Biochemist: How does a small protein grip a surface that mixes exposed strand backbone, greasy side chains and polar loops? The target is HesB, an Fe-S cluster assembly protein from Actinomycetes.

Its sequence is: MLTLTETATTVVKTIVEQDPNTEAAGLRINGEPGAPNLTVAVVAAPEAGDSVVEAEGAKVFLEENAAIALSDKTLDAEVGENGAVSFAIVDNA

Our 65-residue minibinder starts as: SRLMEAVESFKRQYKGKGLLDASIRYDENRDLWYARARYIDPNGFTIEVRYYEDDMLRIIEWPPQ

In silico complex, binder last:
């Protein structure tokens, strides 16, 4: 199961709070079978079949292939000086 | 290569969804090549996704200009 650092939890909450119309909003991570990479988007709600990772109000939605690829990973985050937000997927080991 | 496959995957996943570009780039600070996609989300933020040759995924959200 994907885990979030404290920083990532805070950043995800902050990003989704910018959309006042959806309290179910979260960061969706999507993958394709056989593809080496993942894609992300901020979404208003999970899609059917998504895995939901929730920590202190932060929501991350994992498409089925992404959930498999990220089962042993950690989502970390950084905020840059110019307000840019950077997420990283790192190995737990 | 894995990076070229990643670029093509980005193009497929974001086709018709605000994709600006997708290409292979070099990160001088990390000394690594990465596949990069940029797109505009519905709120006007530019989202940059990077898939590095060491399998690291980084996502950068830039505020609207």
């Amino acid at each position: 199961m994907l885990t979030l650092t404290e920083t990532a939890t805070t950043v995800v909450k902050t990003i989704v709070e910018q959309d006042p119309n959806t309290e179910a909003a979260g960061l969706r991570i999507n993958g394709e079978p056989g593809a080496p990479n993942l894609t992300v988007a901020v979404v208003a709600a999970p899609e059917a079949g998504d895995s939901v990772v929730e920590a202190e109000g932060a929501k991350v939605f994992l498409e089925e292939n992404a959930a498999i690829a990220l089962s042993d990973k950690t989502l970390d985050a950084e905020v840059g000086e110019n307000g840019a937000v950077s997420f990283a997927i790192v190995d737990n080991a | 290569s894995r990076l070229m496959e990643a670029v093509e995957s980005f193009k497929r996943q974001y086709k018709g969804k605000g994709l600006l570009d997708a290409s292979i780039r070099y990160d001088e600070n990390r000394d690594l090549w990465y596949a990069r996609a940029r797109y505009i989300d519905p709120n006007g933020f530019t989202i940059e996704v990077r898939y590095y040759e060491d399998d690291m995924l980084r996502i950068i959200e830039w505020p609207p200009q």

Structural biologist: Each surface gives up water on binding and needs a suitable partner in return. Every structure and outcome here is a computed estimate, with nothing measured. Initially, the binder's first helix lies against target E32, P36, N37 and T39, while its fourth strand pairs with the backbone of target V85, F87 and I89.

Biochemist: How does N43L, in a binder loop, look for binding?

Structural biologist: Unremarkable, with predicted binding unchanged. Asparagine has no stable partner, while leucine reaches target A24 and V42. That contact brings no clear benefit, so the parent, our best design so far, stays.

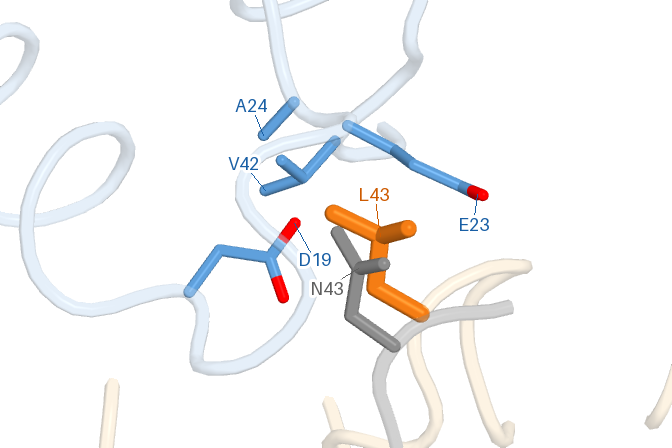
N43L near target D19, E23, A24 and V42, with the old binder superimposed on the new pose, the old side chain gray, the new orange and target residues blue. Only one of the repeated predictions is pictured each time, with dashes for its possible hydrogen bonds; the description keeps to bonds found in a majority of the models.

Biochemist: Is Y51F, on the third strand, bad news?

Structural biologist: No, the prediction is neutral. Either ring rests against target P36 and N37, suggesting the hydroxyl adds little. Tyrosine stays.

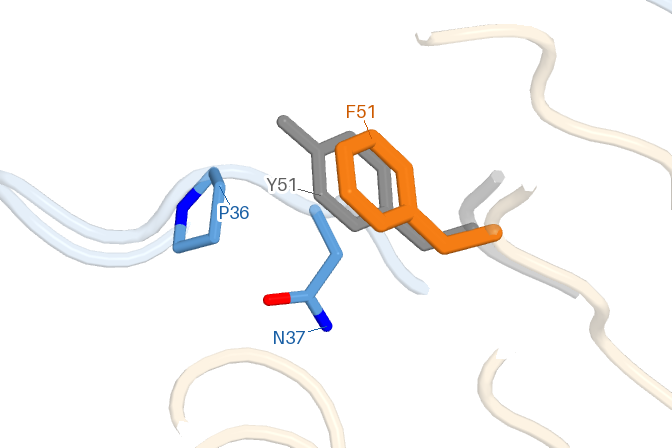
Y51F beside target P36 and N37.

Biochemist: Does R12Y+Q13D, in the helix, improve or worsen binding?

Structural biologist: It worsens predicted binding. In the parent, R12 forms a salt bridge with target E32, while Q13 touches that glutamate and hydrogen-bonds to target T39. The mutant cannot be placed reliably. Removing a positive charge and adding a negative one near glutamate may be responsible, but the mutations' effects cannot be separated.

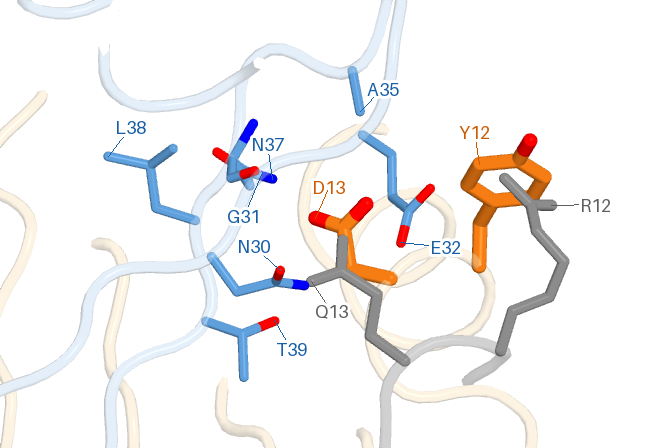
R12Y+Q13D with target N30, E32, N37 and T39.

Biochemist: Does A6Q make the binder stickier?

Structural biologist: No, less sticky in the model. This helix alanine sits against target N37, and with glutamine no dependable pose emerges. Perhaps the longer side chain lacks room.

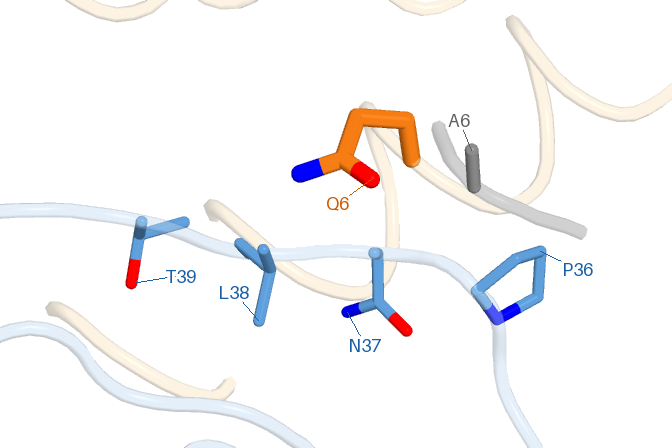
A6Q with target P36, N37, L38 and T39.

Biochemist: How does L57I look, on the fourth strand?

Structural biologist: Predicted binding is about the same, so leucine stays. Both isomers touch target L38 and I89 and share a backbone hydrogen bond with the latter.

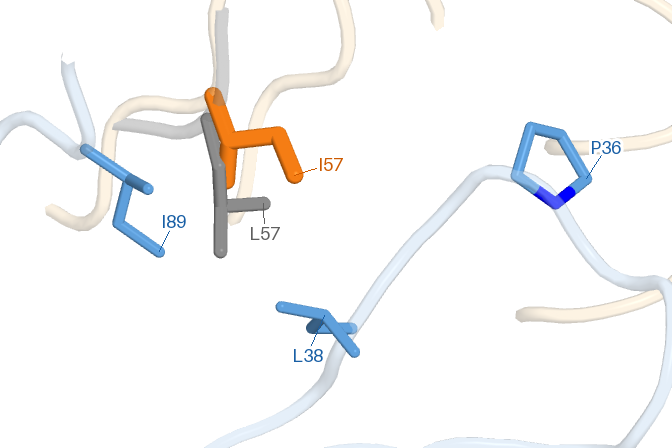
L57I near target P36, L38 and I89.

Biochemist: Frankly, is L57S+R58K bad news for binding?

Structural biologist: No, it is computed as neutral, and the parent stays. Yet neither new residue holds a stable contact, whereas L57 meets target L38 and I89, and R58 meets target A88. The contacts don't explain that tolerance.

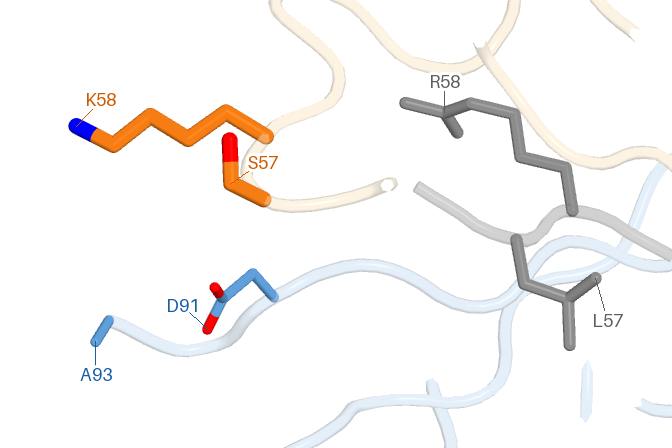
L57S+R58K near target D91 and A93, with the old binder superimposed on the new pose.

Biochemist: Can you tell me whether E61I, farther along that strand, helps or hurts?

Structural biologist: It improves predicted binding greatly and becomes the parent. Both residues touch target I15 and pair with the backbone of target V85, but isoleucine presumably suits these nonpolar neighbors better than a carboxylate, which is costly to strip of water. Binder F45 also gains contact with target I15 and V42, and binder A6 gains a backbone hydrogen bond to target N37.

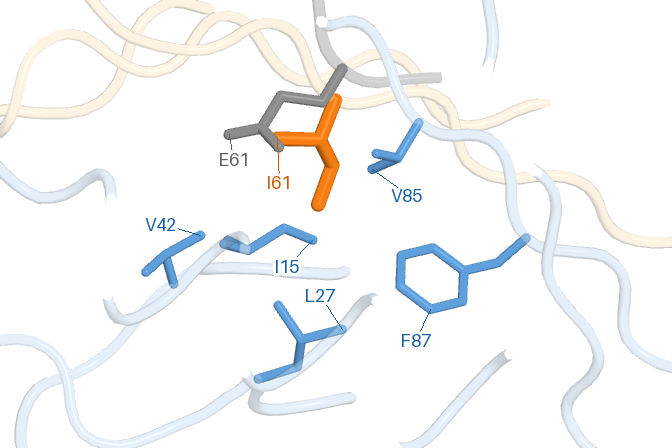
E61I among target I15, L27, V42, V85 and F87.

Biochemist: Is the binder stickier with I47E, on the third strand?

Structural biologist: No, it is expected to be less sticky. Isoleucine rests on target A41, while glutamate only grazes target V40 and A41. Binder V49 loses target V40, and hydrogen bonds to target N21 and N37 disappear. A charge probably fits this nonpolar stretch poorly.

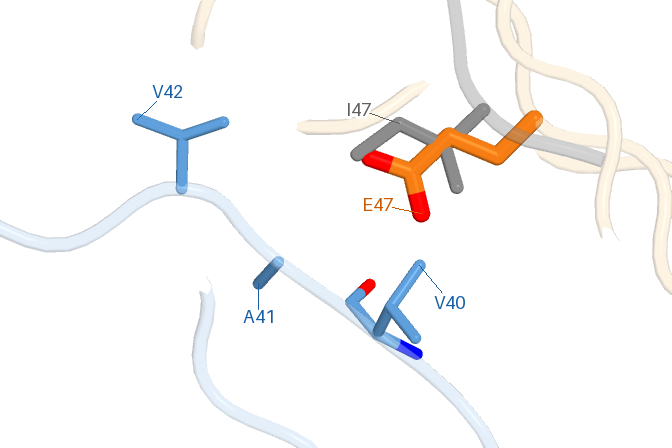
I47E beside target V40, A41 and V42.

Biochemist: How does L57I look on the current parent?

Structural biologist: Promising: predicted binding improves, and the mutation is kept. Its contacts with target L38 and I89 are unchanged, while binder M56 gains target V90 and binder A6 loses its backbone hydrogen bond. Beta-branched residues favor strands, but the same swap is neutral on the starting design, so any benefit seems to depend on context.

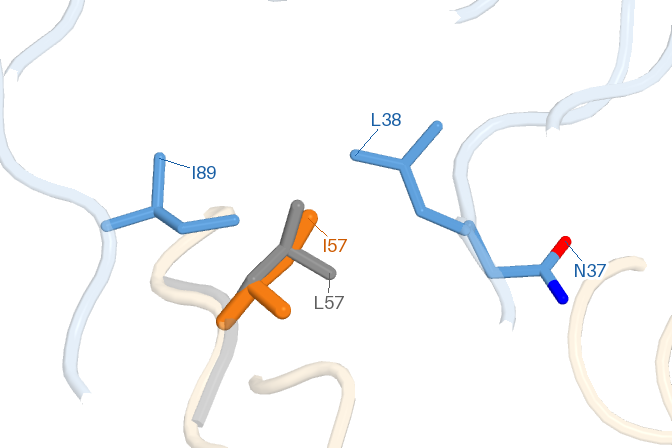
L57I with target N37, L38 and I89.

Biochemist: Is A6V+P64T bad news?

Structural biologist: Yes, modelled binding suffers badly. Valine still touches target N37, but threonine loses the loop proline's contact with target P20. The helix also loses its contact with target P36, plus its hydrogen bond and salt bridge to target E32. Valine's bulk may shift the helix, though either mutation could be responsible.

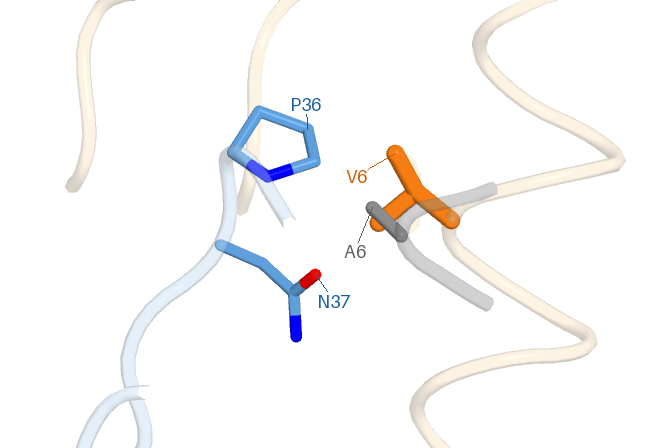
A6V beside target P36 and N37.

Biochemist: Does N43L improve or worsen binding on this parent?

Structural biologist: Neither; the prediction looks neutral, so asparagine stays. Leucine trades a hydrogen bond to target N21 for contact with target A24, V42 and V43. Binder D41 and I61 gain contacts while binder Y14, I47 and V49 lose some, so the changes may cancel.

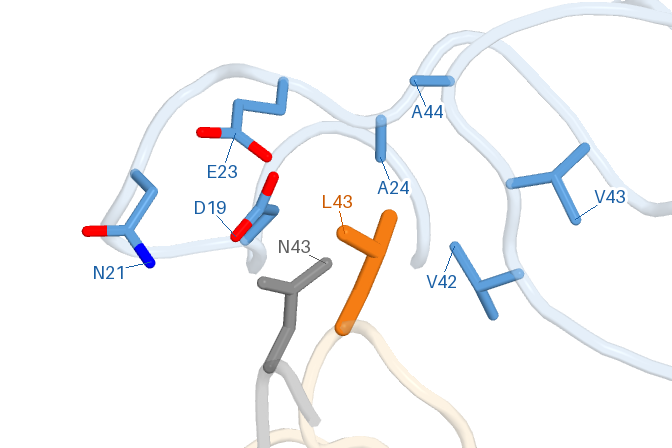
N43L near target N21, A24, V42 and V43.

Biochemist: Does Y14L, in the helix, make the binder stickier?

Structural biologist: Yes, stickier by prediction, and it is carried forward. Leucine keeps the contact with target T39 but gives up tyrosine's hydrogen bond to the backbone of target V40. Binder A6 regains its bond to target N37 and binder Q13 reaches target G31, although some packing elsewhere is lost. The smaller side chain may let the helix settle better.

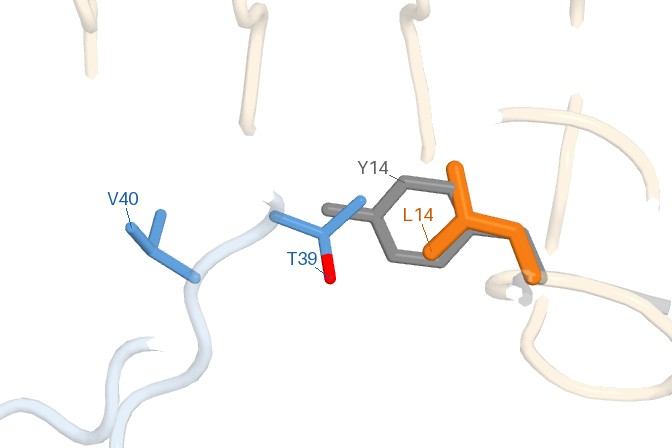
Y14L beside target T39 and V40.

Biochemist: And how does Q13L look, next door?

Structural biologist: Unremarkable: computed binding holds level, and glutamine stays. Leucine still lies against target G31, E32 and T39, but loses the hydrogen bonds to target N30 and T39. Those may do little more than repay the cost of dehydrating glutamine.

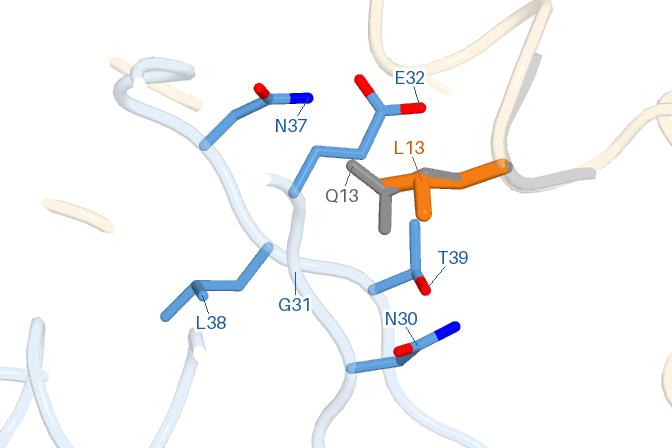
Q13L with target N30, G31, E32 and T39.

Biochemist: Does F10L, in the same helix, spell trouble?

Structural biologist: No, it is predicted to be neutral, so phenylalanine stays. Leucine keeps target N37 but loses target T39. Binder A6 and S9 also lose contacts, perhaps offset by gains at binder D41, I47 and Y51.

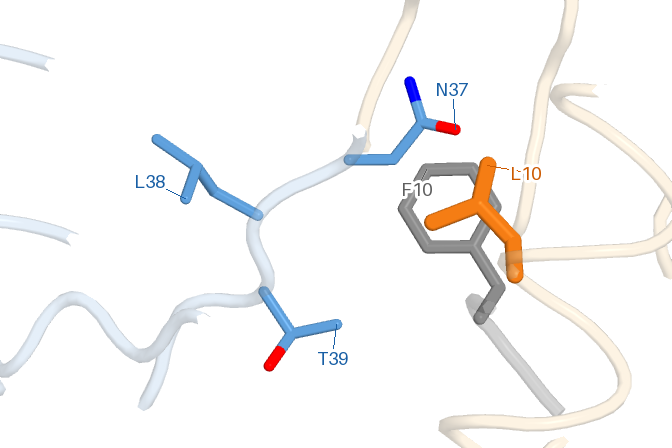
F10L beside target N37, L38 and T39.

Biochemist: Can you tell me whether N43L+M56D improves or worsens binding?

Structural biologist: It improves predicted binding, and both mutations join the parent. Residue 43 exchanges target D19 and N21 for target A24, V42 and V43. On the fourth strand, methionine's contact with target V90 goes, and aspartate merely brushes target I89. Binder D41, R58 and I61 gain target A41, A88 and V42, respectively. N43L alone is neutral on earlier parents and M56D never appears alone, so neither can take the credit.

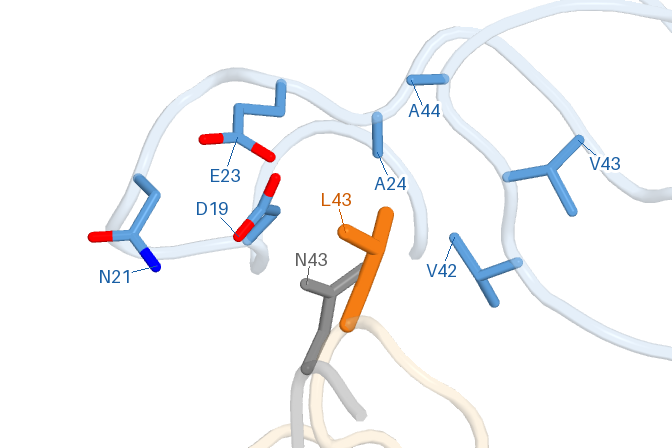
N43L with target D19, N21, A24, V42 and V43.

Biochemist: Does D54N make it any stickier?

Structural biologist: No, about equally sticky in the model, so aspartate stays. Neither residue at this loop position has a stable target contact, which probably explains why the charge matters little.

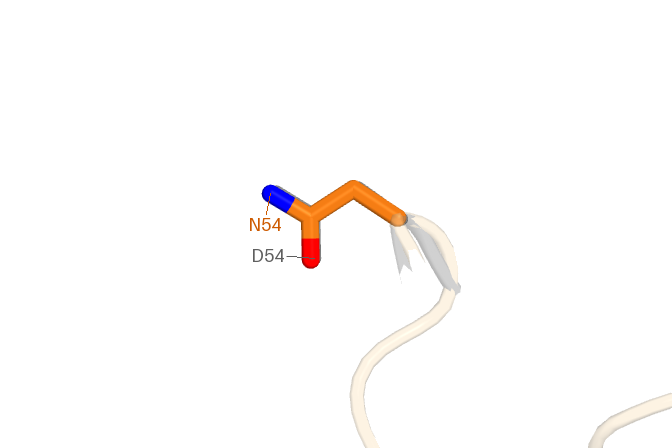
D54N, with no target residue close enough to draw.

Biochemist: Which design comes out best overall?

Structural biologist: The one carrying Y14L+N43L+M56D+L57I+E61I. It is predicted to bind far better than the start, and its interface is modelled confidently.

Its sequence is: SRLMEAVESFKRQLKGKGLLDASIRYDENRDLWYARARYIDPLGFTIEVRYYEDDDIRIIIWPPQ

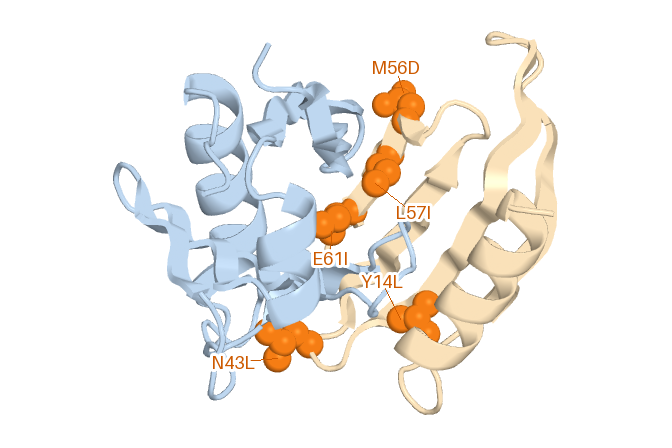
The final complex, with the target pale blue, the binder pale orange and side chains that differ from the start as orange spheres.

Biochemist: So what does this target want from a binder?

Structural biologist: The predictions favor strand pairing backed by nonpolar side chains. Binder I57, I59 and I61 pair with target I89, F87 and V85, and the largest gain comes from replacing the charge at position 61, beside target I15. Position 57 seems more forgiving. Binder F45 and I47 extend the greasy surface over target I15, V40, A41 and V42, while binder Y39 and D41 hydrogen-bond to the target's backbone. Binder L43 and D56 are supported only as a pair.

In the binder's helix, the predictions favor a small alanine at 6, leucine at 14, and arginine at 12 with an uncharged residue at 13, facing target E32. Binder positions 10 and 51 tolerate leucine and phenylalanine, respectively. The predictions argue against glutamate at 47 or 61, glutamine at 6, and the combinations R12Y+Q13D and A6V+P64T.